# Substitutions in a minibinder against a fungal E2 enzyme

The target was an E2 ubiquitin-conjugating enzyme from Basidiomycota.

Target sequence: MSKPSTPNASNTLLLRRQLTELTKRPVEGFSAGLVDDDNLYEWEILIIGPPDTLYEGGFYKARLSFPPEFPLLPPKMRFITQMWHPNIYPDGVVCVSILHAPGNDQYGYEEAGERWMPVHTVESILISVISLLSSDTPNLDSPANVDAAKEVRNDIEAYRKKVRRLARKSAEDAFD

Starting binder sequence: GSRRLFTKGFASYWYYMNRLKKLKDPEERRRVLEEARDYVERVLEASAGDTDRRARYYRSILRRMLAKIERLLAR

Predicted starting complex, target first:
């Protein structure tokens, strides 16, 4: 049961403003747009694999889905393009601390990294994702993709080969 | 530097490709493709003096984009 509210006119204006700013000053390697021009709560993100990373040469598509409670709660980011990374779920959902909702502090399980705060922007999210993809040392603690994490630990060359193969496939899908 | 030039080039390419998906009229589609080609060519020309490895990488992407546009124009 959700609380009916004014249909978040200020939240809608915030999303419009952020989209306008990203159009004027794009984040390097990213292009942001709406999936449907009539829905500011569903964005399509196109990502060029960062140079000097395993993702170089890749072209990735992702969705940002904003909850009605935005900006109090973070959006969900999900790669549509097939990914192989310890911190990206097999269904493509990105697992980074900035996208982690403010927790119920009753348990205190998470203390690393900056969690979501309403001051964060779509730009902040995109910068965090580029940092995730640019890191040579993915987080192997509590991985989103256990199989990818095991491969990093046990057969780093197989991991690298799979990431490289998927990068080439993503480029073929984008241009061929 | 050239980073903003490449970034805007990529964003513009995707903008044109997204518009193309919504168009059925062959003449409108051709005009959009010609605009996209012109933009990509201008970015390639304006960035040609930047010999940095990152710039060369981004130009290689723009060339793939240009090749895609030309294939679509040839249809």

All structures and outcomes were computed, and no binding was measured.

## 1. Thr7Tyr/Trp14Met/Arg64Trp/Lys68Met

In the binder's first helix, Thr7 lay against target Pro26, and Trp14 against target Ser31 and Leu46. In its third helix, Arg64 and Lys68 both touched target Phe175. With all four replaced, the modelled interface deteriorated sharply, and the starting design remained the running best. The candidate could not be placed reliably on the target, and no single substitution could be blamed.

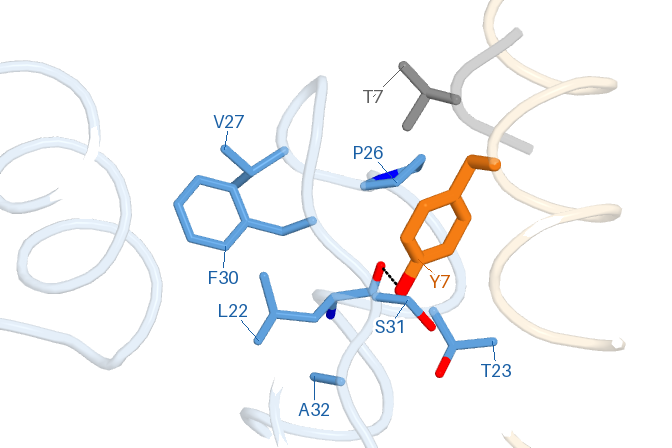
Thr7Tyr near target Pro26 and Ser31, with the old side chain gray, the new one orange and target residues blue. Dashes in these pictures mark polar contacts in a single prediction; the description keeps to bonds found in a majority of the models.

## 2. Arg64Val

Binder Arg64, which rested on Phe175 near the target's C terminus, was replaced alone. The candidate was predicted to bind far more weakly and was dropped. No dependable binding pose emerged. Arginine can lay its long side chain across an aromatic ring, and valine probably lacked the reach.

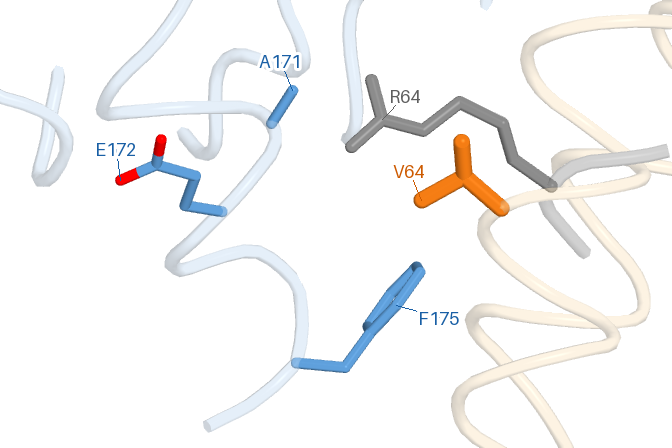
Arg64Val beside target Ala171, Glu172 and Phe175.

## 3. Asn18Arg

Asn18, in the binder's first helix, had no consistent contact with the target. With arginine there, the modelled interface improved, and this candidate became the running best. Arg18 formed a salt bridge with Glu44 on a target strand. Its length and positive charge apparently let it engage an acidic group that asparagine had left unused.

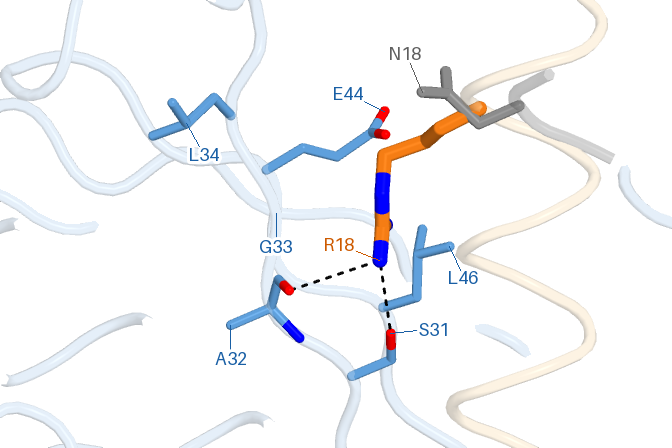
Asn18Arg near target Gly33, Leu34 and Glu44.

## 4. Tyr57His

Tyr57, in the binder's third helix, packed against target Ile48, Pro51, Glu56 and Gly57 and hydrogen-bonded to the backbone of target Gly49 and Gly57. Histidine caused a large deterioration of the modelled interface and was rejected. The binder's placement became uncertain. The smaller ring probably could neither fill the site nor reach the backbone as tyrosine had.

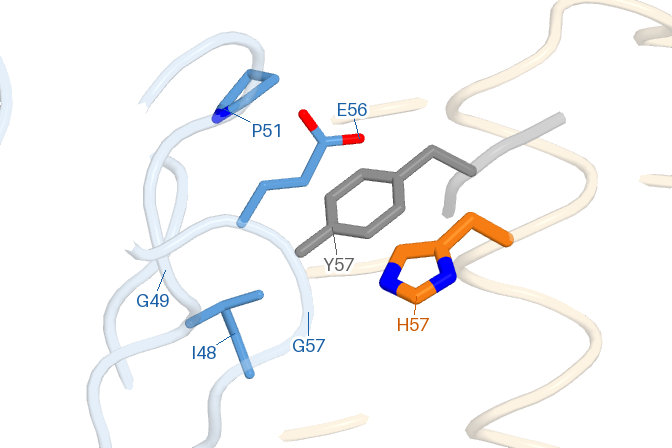
Tyr57His among target Ile48, Gly49, Pro51, Glu56 and Gly57.

## 5. Trp14Tyr

In the running best, binder Trp14 covered target Ser31, Leu46, Ile47 and Ile48. Predicted binding was essentially unchanged with tyrosine, so tryptophan stayed. Tyr14 touched Ser31 and Leu46 but neither isoleucine, while binder Tyr58 gained contact with target Pro51. The full bulk of tryptophan thus appeared dispensable.

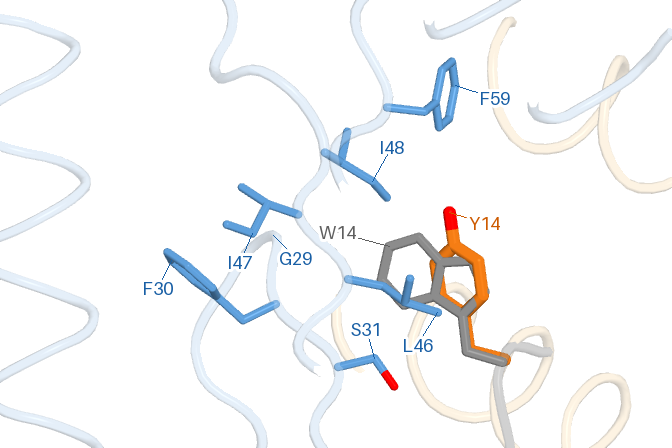
Trp14Tyr over target Ser31, Leu46, Ile47 and Ile48.

## 6. Arg18Glu/Lys21Asn/Arg53Leu/Arg64Glu

Binder Arg18 paired with target Glu44, and binder Lys21 sat near the like charge of target Lys61. Binder Arg53 formed salt bridges with target Asp52 and Glu56, and Arg64 touched target Phe175. This candidate was predicted to bind much more weakly and was discarded. It had no credible pose. Removing positive charges and adding negative ones plausibly clashed with the acidic target surface, although the individual effects were not separated.

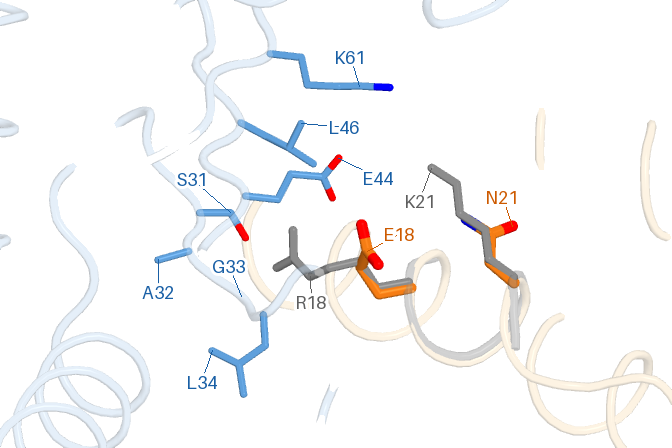
Arg18Glu and Lys21Asn near target Glu44 and Lys61, with the variant overlaid on the earlier design's pose.

## 7. Lys68Leu

Binder Lys68 lay on target Phe175 and hydrogen-bonded to the backbone of target Ala174. Leucine left the modelled interface about as good as before and was not adopted. It kept the Phe175 contact without the hydrogen bond, suggesting that nonpolar packing was sufficient here.

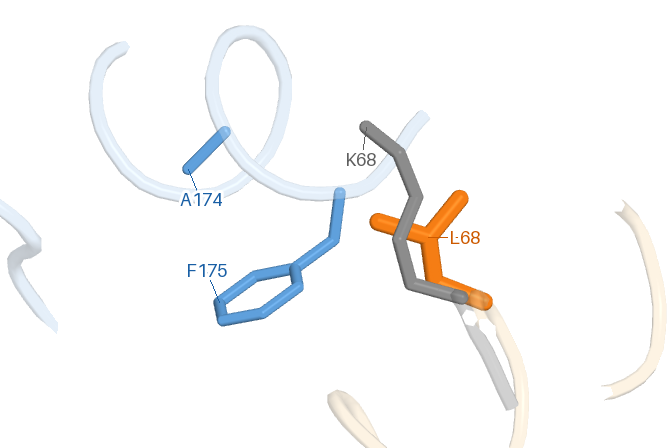
Lys68Leu next to target Ala174 and Phe175.

## 8. Trp14His

Binder Trp14, still lying across target Ser31 and Leu46 to Ile48, was changed to histidine. The candidate was predicted to bind more tightly and became the running best.

His14 hydrogen-bonded to target Ser31 and Glu44 and packed against them, Ala32 and Leu46. Binder Arg18 exchanged its Glu44 salt bridge for a hydrogen bond to the backbone of target Leu34. Binder Arg4 also reached the backbone of target Lys24, and binder Met65 met target Phe59. A compact polar ring seemed to suit this partly polar surface, adding hydrogen bonds that neither tryptophan nor tyrosine had made.

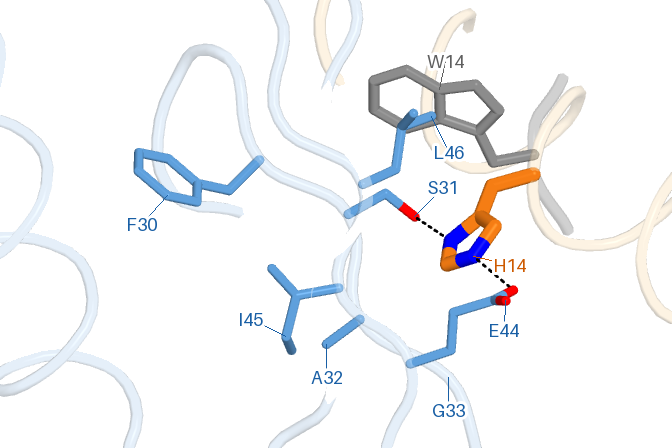
Trp14His beside target Ser31, Ala32, Glu44 and Leu46.

## 9. Arg3Glu/Lys8Arg/Tyr58Phe/Arg71Gly

Binder Arg3 formed a salt bridge with target Glu28, and binder Tyr58 hydrogen-bonded to that glutamate while packing on it and target Ile48. Binder Arg71 bonded to the backbone of target Phe175, whereas Lys8 had no regular partner. The modelled interface deteriorated severely, and the set was rejected. No reliable complex was obtained. Placing a negative charge near Glu28 while removing the tyrosine hydroxyl was a plausible cause, but neither change was tested alone.

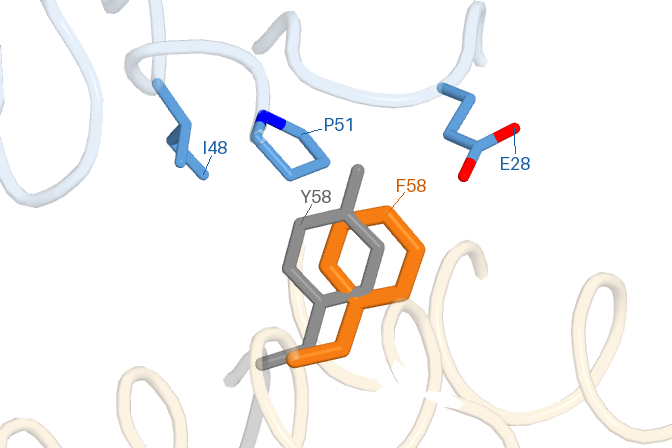
Tyr58Phe near target Glu28, Ile48 and Pro51.

## 10. Tyr16Ser/Glu41Arg/Ser47Thr/Arg53Tyr

Binder Tyr16, in the first helix, and Glu41 and Ser47, in the second, made no lasting target contacts. Binder Arg53 paired with Asp52 and Glu56 in a target loop. Together the substitutions improved the modelled interface, and all four were carried forward.

Of the new residues, only Tyr53 consistently touched the target, packing against Asp52 and Glu56 and hydrogen-bonding to Glu56. Binder Thr7 gained a hydrogen bond to the backbone of target Gly29, binder Phe10 packed on that glycine, and binder Lys22 bonded to the backbone of target Val35. Binder Arg64 lost a salt bridge with target Asp176. The tyrosine ring may have fitted the loop better, but indirect effects of the other substitutions could not be excluded.

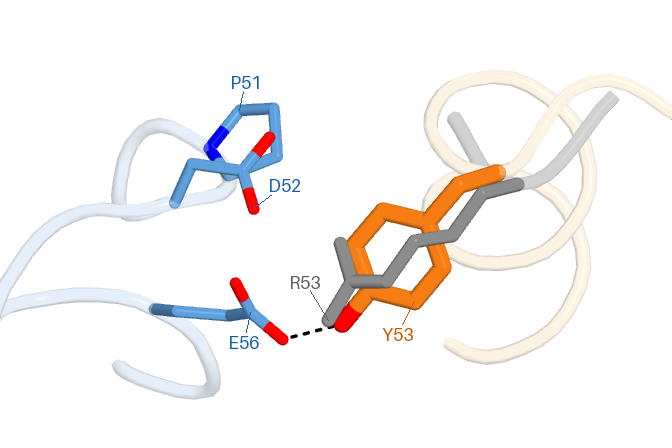
Arg53Tyr against target Pro51, Asp52 and Glu56.

## 11. Ala11His

Ala11, in the binder's first helix, only grazed target Ser31. Histidine made no clear difference to predicted binding, and alanine was retained. His11 packed against target Thr23 and Ser31 and hydrogen-bonded to Ser31. These added contacts did not explain the neutral result.

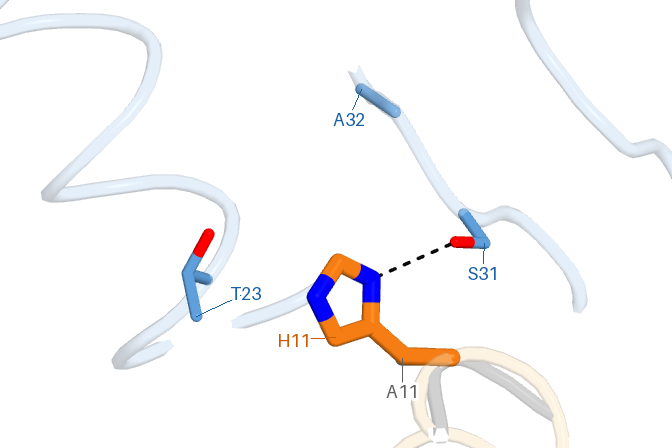
Ala11His near target Thr23, Ser31 and Ala32.

## 12. Arg54Phe

Binder Arg54 packed against target Glu28 and Pro51 and formed a salt bridge with Glu28. The modelled interface held steady with phenylalanine, and the running best stood. Phe54 merely brushed Pro51. The salt bridge seemed expendable, perhaps because binder Arg3 and Tyr58 also served Glu28.

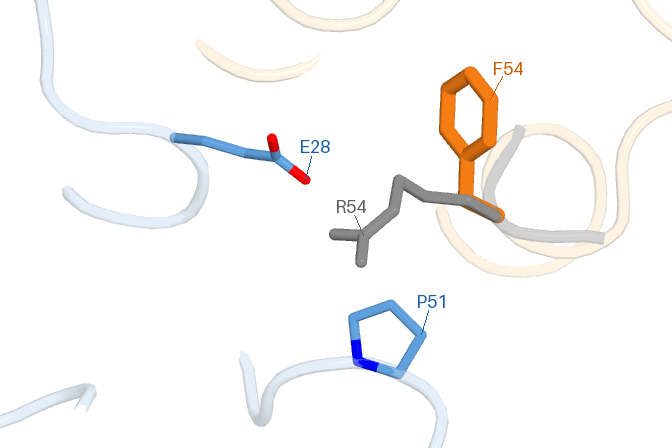
Arg54Phe beside target Glu28 and Pro51.

## 13. Lys8Arg/His14Arg/Lys22Asn/Tyr53Arg

Binder Lys8 now touched target Pro26, and His14 hydrogen-bonded to target Ser31 and Glu44. Binder Lys22 engaged target Asp36 and the Val35 backbone, while Tyr53 lay against target Asp52 and Glu56. The candidate was predicted to bind more weakly and was not kept.

Binder Arg14 and Arg18 formed salt bridges with target Glu44, and binder Arg53 did so with target Asp52 and Glu56. However, Asn22 lost hold of the target, Arg8 scarcely reached target Thr23, and binder Thr7 and Phe10 lost target Gly29. The new charge pairs apparently did not compensate for poorer seating of the first helix, although no substitution could be singled out.

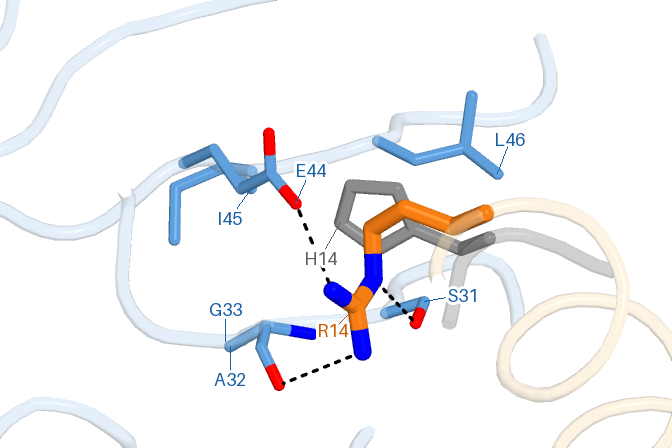
His14Arg near target Ser31, Ala32, Glu44 and Leu46.

## 14. Arg64Val

Binder Arg64 still rested on target Phe175 when valine was tried in the current running best. Again the modelled interface deteriorated greatly, and arginine stayed. Val64 had no stable target contact, the pose shifted, and binder Arg4 and Thr7 lost their hydrogen bonds to the target backbone. Losing the Phe175 contact appeared to unsettle even distant parts of the interface.

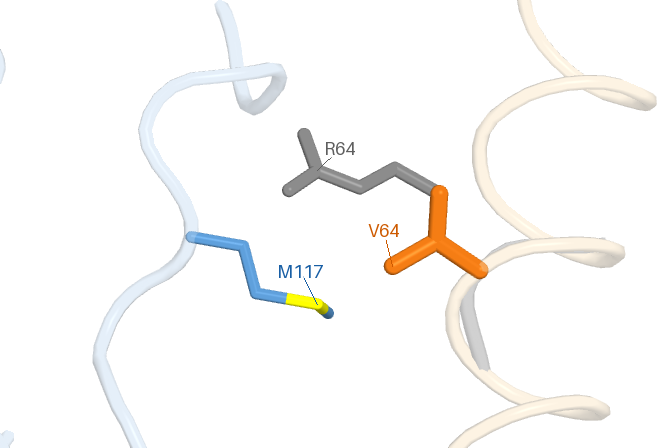
Arg64Val with target Met117, the old binder being overlaid on the new pose.

## 15. Met65Gln

Met65, in the binder's third helix, packed against target Phe59 and Phe175. With glutamine, the binder was predicted to bind far more weakly, so methionine remained. Gln65 touched only Phe175. Although binder Ile61 picked up target Phe59, binder Arg4 and Thr7 lost their bonds to the target backbone. Because the two side chains are similar in length, the likely problem was a polar amide in an aromatic, nonpolar site.

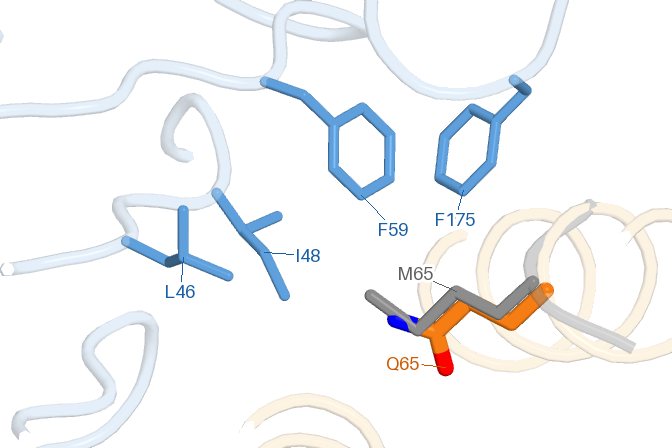
Met65Gln among target Leu46, Ile48, Phe59 and Phe175.

## 16. Arg4Lys/Lys8His/Ala11Gly/Arg64Gly

Binder Arg4 hydrogen-bonded to the backbone of target Lys24, and binder Lys8, Ala11 and Arg64 touched target Pro26, Ser31 (lightly) and Phe175, respectively. A steep deterioration of the modelled interface followed, and the candidate was set aside. His8 kept the Pro26 contact, but Lys4, Gly11 and Gly64 made only glancing contacts. The result agreed with the earlier losses on shortening residue 64, though the missing Arg4 bond or helix destabilization by glycine could also have contributed.

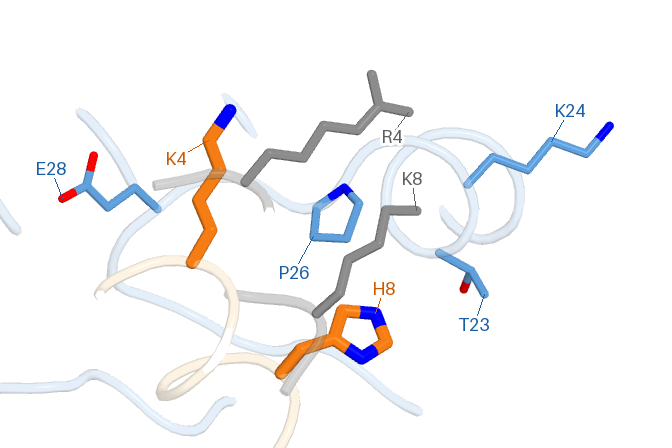
Lys8His and Arg4Lys near target Thr23, Lys24, Pro26 and Glu28.

## 17. Lys21Arg

Binder Lys21 formed a salt bridge with target Glu44 while lying close to target Lys61. Predicted binding stayed level with arginine, and lysine was kept. Arg21 preserved both the attraction and the likely repulsion, as expected for an unchanged charge, while binder Lys22 lost its bond to the backbone of target Val35.

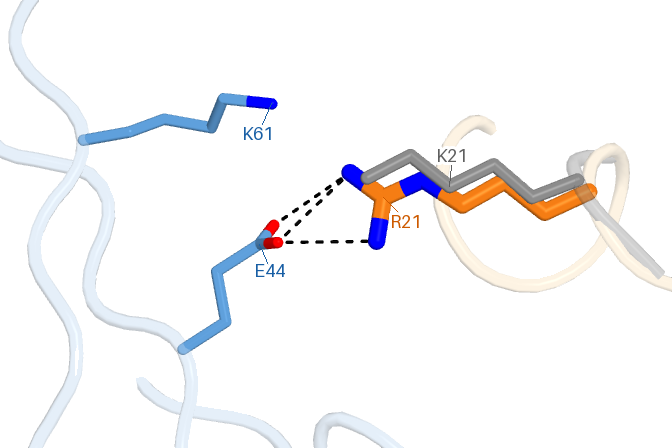
Lys21Arg near target Glu44 and Lys61.

## Final design and interface preferences

The best design overall was candidate 10, which carried Trp14His/Tyr16Ser/Asn18Arg/Glu41Arg/Ser47Thr/Arg53Tyr. Its interface was modelled with confidence, and it was predicted to bind far more tightly than the starting design.

Final binder sequence: GSRRLFTKGFASYHYSMRRLKKLKDPEERRRVLEEARDYVRRVLEATAGDTDYRARYYRSILRRMLAKIERLLAR

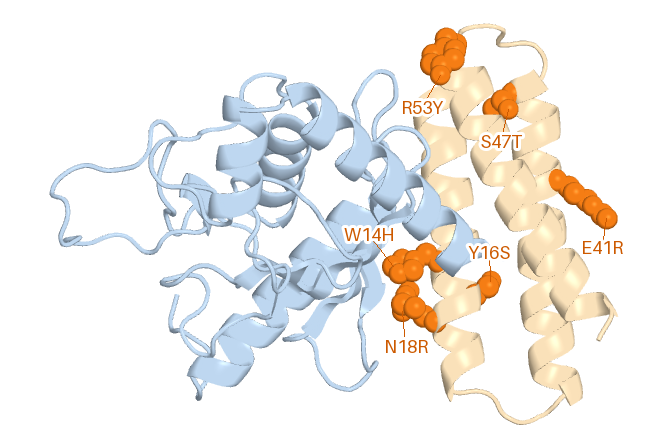
The final complex, with the target pale blue, the binder pale orange and side chains differing from the start as orange spheres.

The predictions favored three features in the binder's third helix: tyrosine at 57 against the target's Ile48 to Gly57 segment, a long arginine at 64 on target Phe175, and nonpolar methionine at 65 against target Phe59 and Phe175. In the first helix, they favored histidine at 14 for hydrogen bonds to target Ser31 and Glu44, and arginine at 18 reaching toward target Glu44 and Leu34. Tyr53 and the Arg3 and Tyr58 contacts with target Glu28 were supported only by combined substitutions. Binder positions 11, 21, 54 and 68 tolerated the single replacements tried.

The predictions argued against shortening binder residues 57 or 64, making residue 65 polar and, less directly, placing acidic residues opposite target Glu28 or Glu44. Extra salt bridges did not reliably help. The favored designs combined close packing on the target's nonpolar patches with well-placed hydrogen bonds to its backbone and polar side chains.